Interviewer: The target is a DUF721 domain-containing protein from Persicobacter.

Target sequence: MRYKKPYEPGLRRKKDTSSVNESFAEYLKEFRLKDKYQATQVVSSWPELMGQAINSRTDKIFLNEGILYVKLNSSAMRQELAIAKQRVLEILWERFPKEIVYDVRFM

Starting minibinder: SPEERRRRARRELYLALAASFRREIRRLRRSGGADAGRKIREIEELLREAERALAENAADARFLAAFRNDAPESPVRSQ

Backbone model:
């Protein structure tokens, strides 16, 4: 009796097909983890990139689908940063590819 | 250098903010209502912070240039 009972060919073939699907799912999981890591890098870089005057007025910040959302606790700062959005993007693009963050919105 | 480009980009942002804050203060002085004084004082604080950031940015540029012993790379040094 060889280890014959453990490896039925049909089950192995099904398992091999499941293994391909599991590898694809594992690849997508790792891709999503890299995406979250890059978002964390963008968010954590905000204080250094923008400086204390802007960061001290930043209430919340998060990246979603390539858009950086910045909630400010000063309506005057929010209004002026919105007007200067292109300059904010230029600062971000010195460190991050446009694929990671292509737009910024002030709330 | 990437650091110097980022420093200059932040300088341009803060110059634009300061100019816009000064413009808003002038607008409020011309047409302000009962709340204009309070709004002006809030924006004056933001303006002072932007001016401080610009001064620190200029000091950093001088330190970096002196530390490297190199000529500044920008044809226009800071404003």
């Amino acid at each position: 009796m060889r280890y014959k009972k453990p490896y039925e060919p049909g089950l192995r073939r099904k398992k091999d097909t499941s293994s391909v699907n599991e590898s694809f799912a594992e690849y997508l999981k790792e891709f999503r983890l890299k995406d979250k890591y890059q978002a964390t890098q963008v968010v954590s870089s905000w204080p250094e990139l923008m400086g204390q005057a802007i960061n001290s007025r930043t209430d919340k910040i998060f990246l979603n689908e390539g858009i950086l959302y910045v909630k400010l606790n000063s309506s005057a700062m929010r209004q002026e940063l919105a007007i200067a959005k292109q300059r904010v993007l230029e600062i971000l693009w010195e460190r991050f590819p446009k694929e990671i963050v292509y737009d910024v919105r002030f709330m | 250098s990437p650091e110097e480009r980022r420093r200059r980009a932040r300088r341009e942002l803060y110059l634009a903010l300061a100019a816009s804050f000064r413009r808003e203060i002038r607008r409020l002085r011309r047409s302000g209502g009962a709340d204009a004084g309070r709004k002006i004082r809030e924006i004056e604080e933001l303006l002072r912070e932007a001016e401080r950031a610009l001064a620190e940015n200029a000091a950093d540029a001088r330190f970096l240039a002196a530390f490297r012993n190199d000529a500044p790379e920008s044809p226009v040094r800071s404003q």

Designer: Every structure and outcome here is computed, with designs judged by a model's assessment of the interface rather than by experiment.

Interviewer: The first design makes Ala9→Leu and Glu24→Arg in the binder's first helix. Ala9 only grazes target Ile91, and Glu24 has no stable partner. What happens?

Designer: Predicted affinity rises, and this becomes the incumbent, the design to beat. Leu9 rests against target Glu90, Ile91 and Glu94, while Arg24 hydrogen-bonds to target Gln79 and forms a salt bridge with Glu80. Added nonpolar contact and complementary charge could each help, but their shares are unknown.

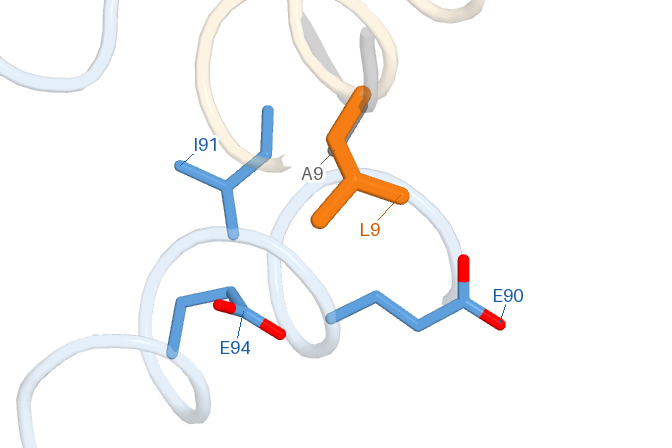
Ala9→Leu beside target Glu90, Ile91 and Glu94, with the old side chain gray, the new one orange and target residues blue. The close-ups each come from a single predicted structure, whose polar contacts are dashed; the discussion ignores those that don't recur across predictions.

Interviewer: Binder Arg5, in the same helix, lies against target Glu94 and forms a salt bridge with it. What about Arg5→Lys?

Designer: Predicted affinity holds steady, so Arg5 stays. Lysine keeps the packing without the bridge, suggesting that the bridge is dispensable.

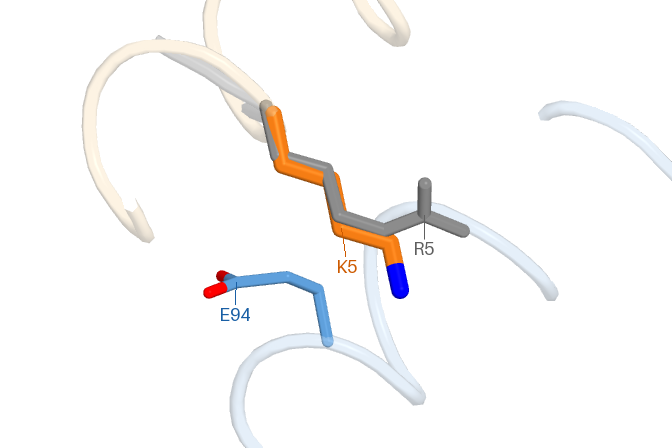
Arg5→Lys beside target Glu94.

Interviewer: Next come Leu17→Asn and, in the second helix, Glu49→Trp. Leu17 sits against target Glu80 and Leu81, and Glu49 pairs with target Arg57.

Designer: This is a far poorer predicted binder. The model cannot place it reliably, so there are no new contacts to interpret. A polar amide may suit the leucine's site badly, but the bulky tryptophan could also be responsible.

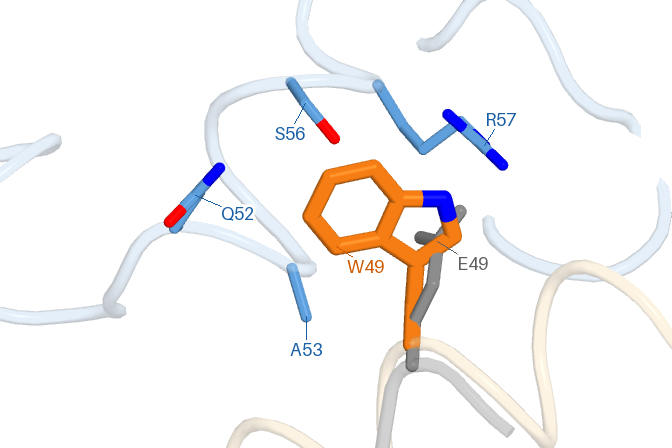
Glu49→Trp near target Gln52, Ala53, Ser56 and Arg57.

Interviewer: Second-helix Glu45 and Glu49 both form salt bridges with target Arg57. How do Glu45→Gln and Glu49→Phe fare?

Designer: They underperform in silico. Gln45 only brushes Arg57, and Phe49 leans on target Ala53. Both bridges vanish, though that need not be the cause, and new contacts from binder Tyr14 to target Met50 and binder Glu42 to target Ser74 do not rescue the design.

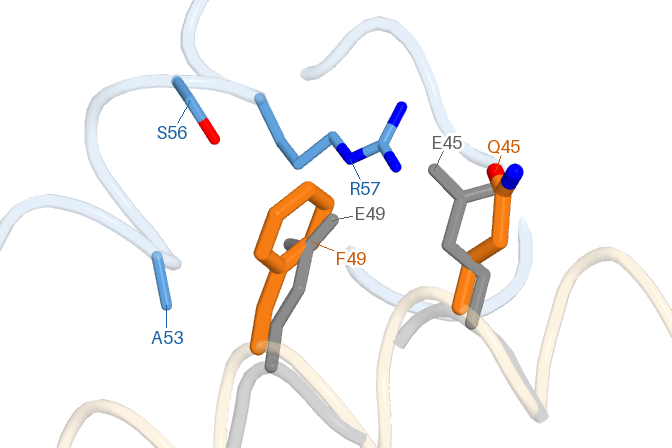
Glu45→Gln and Glu49→Phe near target Ala53, Ser56 and Arg57.

Interviewer: On the first helix, Glu12 pairs with target Arg87. What does reversing the charge with Glu12→Arg do?

Designer: The design is level by the score, and Glu12 remains. Arg12 hardly reaches Arg87, so it may simply avoid the like charge.

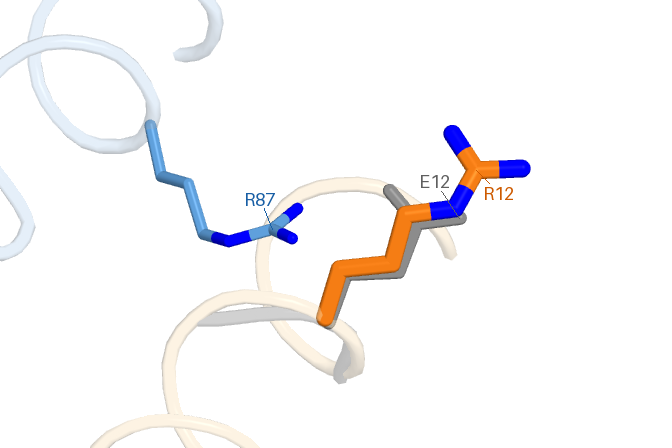
Glu12→Arg beside target Arg87.

Interviewer: And Glu12→Ser with Leu17→Ala, changing that Arg87 partner and the leucine against target Glu80 and Leu81?

Designer: Predicted affinity falls. Ser12 hydrogen-bonds to Arg87, but Ala17 reaches only Glu80, and binder Phe21 loses target Met77. Since position 12 tolerates even charge reversal, reduced hydrophobic packing is the likelier cause.

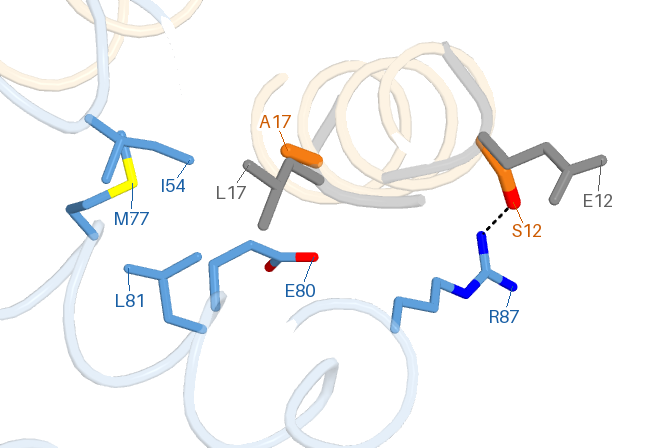
Glu12→Ser and Leu17→Ala near target Ile54, Met77, Glu80, Leu81 and Arg87.

Interviewer: What about Glu49→Arg alone, replacing an acidic partner of target Arg57?

Designer: It is computed to be neutral and is not kept. Arg49 sits near the like-charged Arg57, and binder Glu45 loses its bridge too, while binder Glu42 gains a hydrogen bond to target Ser74. Lost bridges alone therefore seem a weak explanation for the earlier Gln45 and Phe49 result.

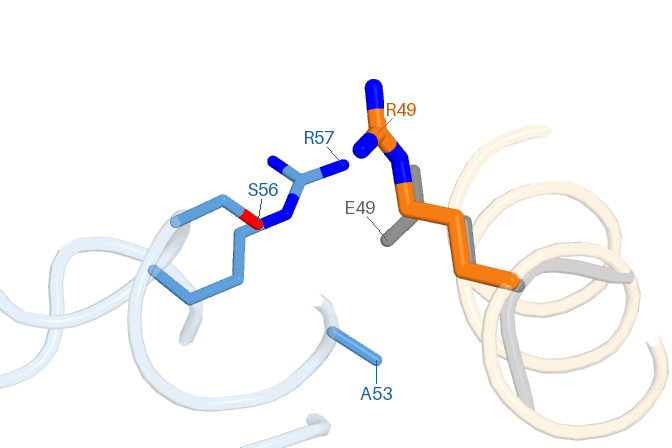
Glu49→Arg near target Ala53, Ser56 and Arg57.

Interviewer: Now Phe21→Tyr and Leu46→Glu. First-helix Phe21 contacts target Met77 and Glu80, and second-helix Leu46 contacts target Arg57, Ala76 and Met77.

Designer: The design ties in silico, leaving the incumbent in place. Tyr21 lies against Ala76 and Glu80. Glu46 hydrogen-bonds to target Ser74 and bridges to Arg57, which binder Glu49 releases. New polar contacts may offset the lost Met77 packing.

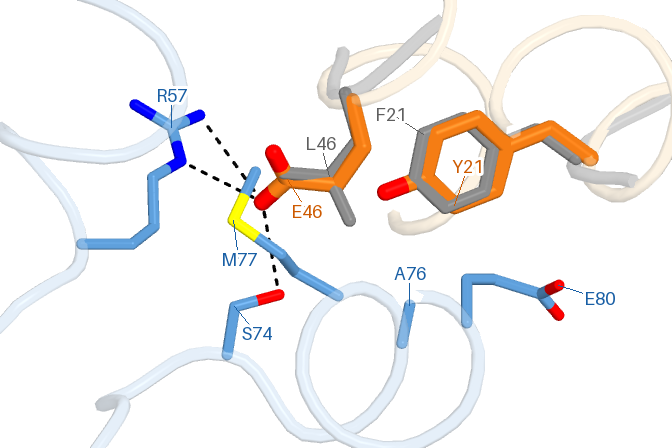
Phe21→Tyr and Leu46→Glu near target Arg57, Ser74, Ala76, Met77 and Glu80.

Interviewer: Leu9 covers target Glu90, Ile91 and Glu94, and Leu17 meets target Glu80 and Leu81. What comes of Leu9→His with Leu17→Tyr?

Designer: The pair is inferior by the score. His9 hydrogen-bonds to Glu94 but leaves Ile91. Tyr17 trades Leu81 for target Met77, which binder Phe21 loses. Either ring may fit the nonpolar surface less well than leucine.

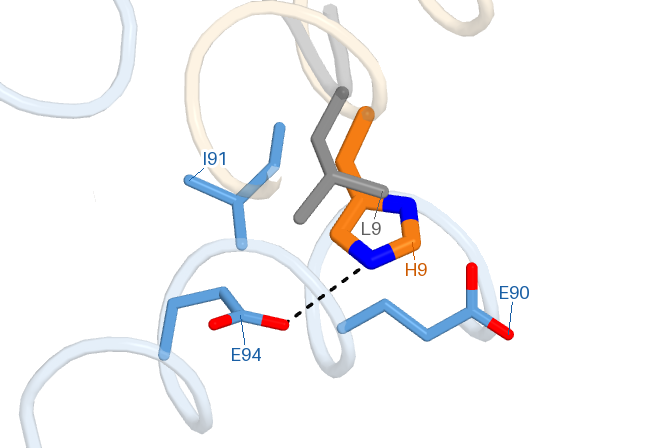
Leu9→His beside target Glu90, Ile91 and Glu94.

Interviewer: First-helix Arg10 hydrogen-bonds to the backbone of target Glu48 and rests on target Met50, while Glu45 pairs with target Arg57. How about Arg10→Asp and Glu45→Tyr?

Designer: Together they are computed to be unfavorable. Asp10 makes only glancing contacts, Tyr45 lies against Arg57, and binder Leu13 loses target Val88. A short, charged aspartate may cover Met50 poorly, though the tyrosine could contribute.

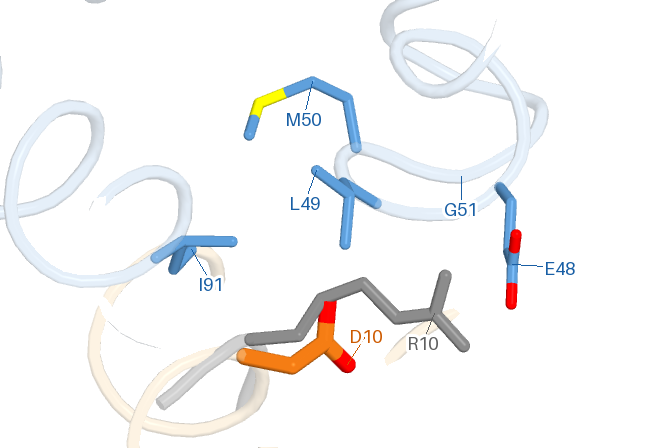
Arg10→Asp near target Glu48, Leu49, Met50, Gly51 and Ile91.

Interviewer: Then Ala16→Ile and Leu46→Phe. First-helix Ala16 touches target Arg87, and Leu46 touches target Arg57, Ala76 and Met77.

Designer: Predicted affinity is about unchanged, so neither is adopted. Ile16 still meets Arg87, and Phe46 exchanges Ala76 for target Ala53. Binder Phe21 picks up Ala76, and binder Glu45 loses its bridge. The added bulk seems mainly to redistribute contacts.

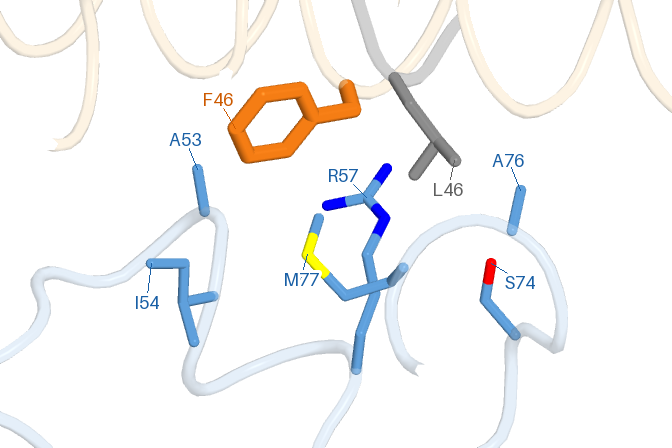
Leu46→Phe near target Ala53, Ile54, Arg57, Ser74, Ala76 and Met77.

Interviewer: What if Arg10, with its contacts to target Met50 and the Glu48 backbone, changes alone, as Arg10→Met?

Designer: That gives a comparable predicted binder, and Arg10 stays. Met10 drops the hydrogen bond but lies along target Leu49 and Met50. A long side chain able to pack here may matter more than positive charge.

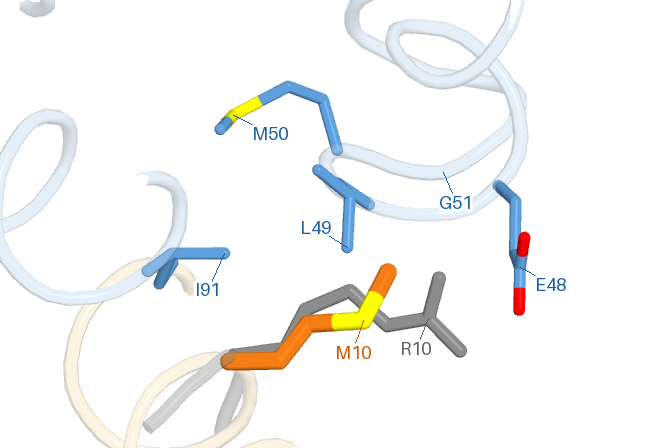
Arg10→Met near target Glu48, Leu49, Met50, Gly51 and Ile91.

Interviewer: First-helix Arg6 rests on target Glu94, close to the like-charged target Arg95. What does Arg6→Lys do?

Designer: It performs about equally in silico and is set aside. Lys6 leaves Glu94 for a salt bridge with target Glu48 but remains near Arg95, apparently an even trade.

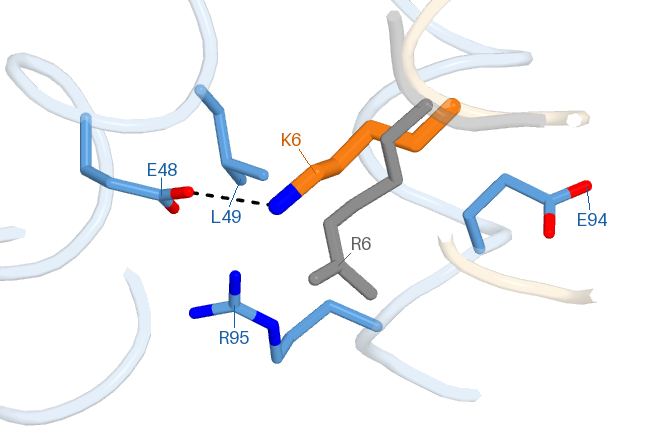
Arg6→Lys near target Glu48, Leu49, Glu94 and Arg95.

Interviewer: How does Glu12→Gln fare, neutralizing the partner of target Arg87?

Designer: Predicted affinity hardly moves, and the incumbent stands. Gln12 only skims Arg87, again suggesting that this bridge adds little.

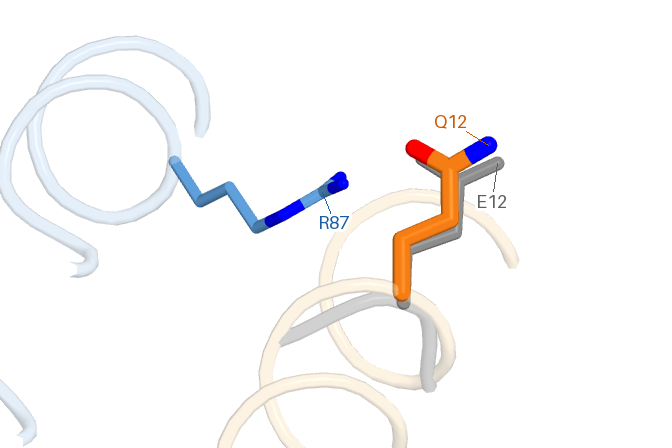
Glu12→Gln beside target Arg87.

Interviewer: Arg24 hydrogen-bonds to target Gln79 and pairs with target Glu80. And Arg24→Lys?

Designer: The two are similar by the score, so arginine is retained. Lys24 keeps the hydrogen bond without the salt bridge, which therefore looks optional.

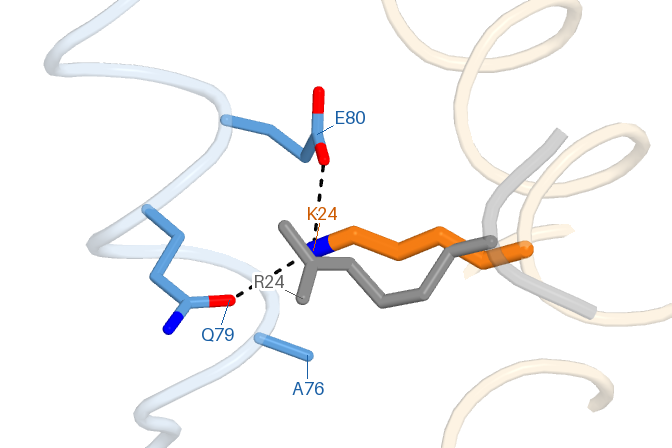
Arg24→Lys near target Ala76, Gln79 and Glu80.

Interviewer: First-helix Leu13 nestles against target Arg87, Val88 and Ile91, and Phe21 against target Met77 and Glu80. What follows from Leu13→Ile with Phe21→Asn?

Designer: Predicted affinity falls sharply. Ile13 retains only Arg87, and Asn21 scarcely touches target Ala76. Contacts shift along the helix, with binder Arg5 and Leu9 losing target Glu94 and binder Tyr14 losing target Ala53. Isoleucine's branching near the backbone, the missing aromatic ring, or both may unseat the helix.

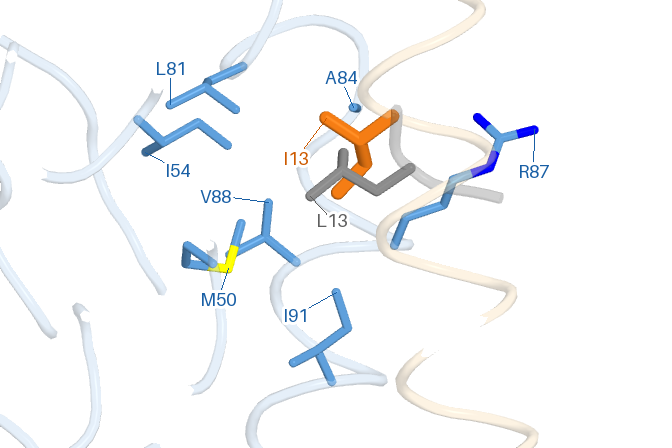
Leu13→Ile near target Met50, Ile54, Leu81, Ala84, Arg87, Val88 and Ile91.

Interviewer: What about Leu9→Phe, where leucine meets target Glu90, Ile91 and Glu94?

Designer: It is a poorer predicted binder. Phe9 touches the same residues, so the contacts do not explain the drop. Perhaps the rigid ring fits less comfortably.

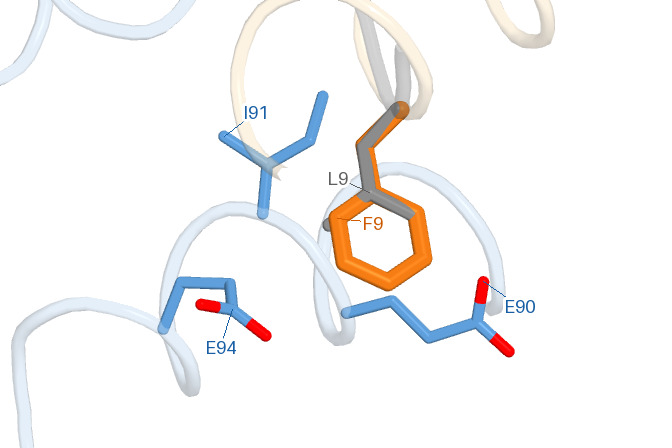
Leu9→Phe beside target Glu90, Ile91 and Glu94.

Interviewer: And Glu12→Lys, in place of the salt bridge to target Arg87?

Designer: The mutation is computed to be neutral and is not carried forward. Like arginine and glutamine, lysine makes little contact with Arg87, so this position appears permissive.

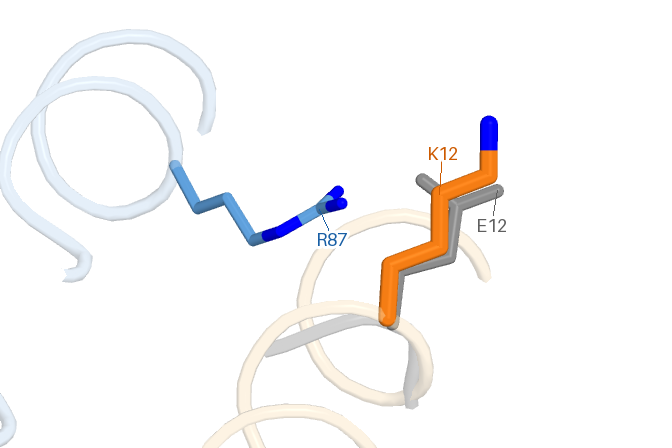
Glu12→Lys beside target Arg87.

Interviewer: First-helix Ser20 touches target Glu80 and hydrogen-bonds to it. What happens with Ser20→Gly?

Designer: It outperforms the incumbent in silico and replaces it. Gly20 has little contact with Glu80, but binder Arg24 now packs against target Gln79 and Glu80, and binder Phe21 gains target Ala76 as binder Leu46 loses it. Glycine usually costs helix stability, yet removing the side chain may let its neighbors settle closer.

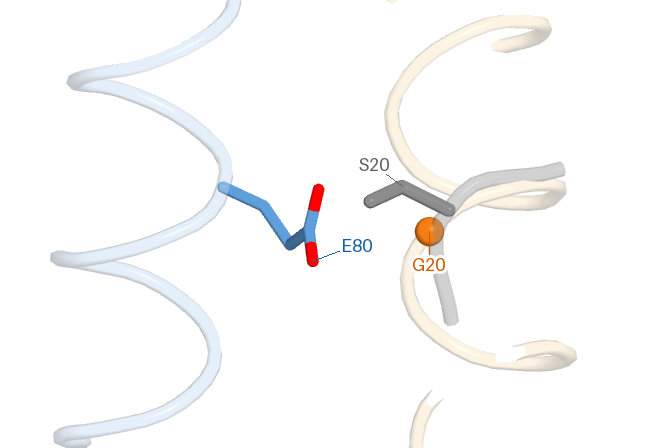
Ser20→Gly beside target Glu80.

Interviewer: Which design is best overall?

Designer: The one carrying Ala9→Leu, Glu24→Arg and Ser20→Gly. It is far superior to the start by the score, with a confidently predicted interface.

Final sequence: SPEERRRRLRRELYLALAAGFRRRIRRLRRSGGADAGRKIREIEELLREAERALAENAADARFLAAFRNDAPESPVRSQ

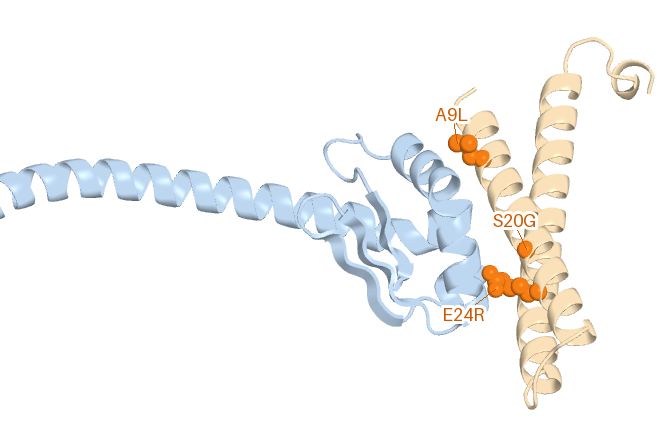
The final complex, with the target pale blue, the binder pale orange and side chains that differ from the start as orange spheres.

Interviewer: What does this target want from a binder?

Designer: The predictions favor a well-fitted nonpolar face on the binder's first helix: Leu9 against target Ile91, Leu13 against target Val88 and Ile91, Leu17 against target Ile54 and Leu81, and an aromatic residue at 21 near target Ala76 and Met77. Binder Tyr14, never mutated, adds packing on target Ala53 and Ile54. They also favor glycine over serine at binder position 20, and accept arginine or lysine at 24 and a long side chain at 10. The salt bridges from binder positions 5, 12, 45 and 49 appear negotiable.

The predictions argue against phenylalanine at binder position 9. They also caution against aspartate at 10, isoleucine at 13, replacing Leu17 and putting a small polar residue at 21, though that evidence comes only from paired mutations.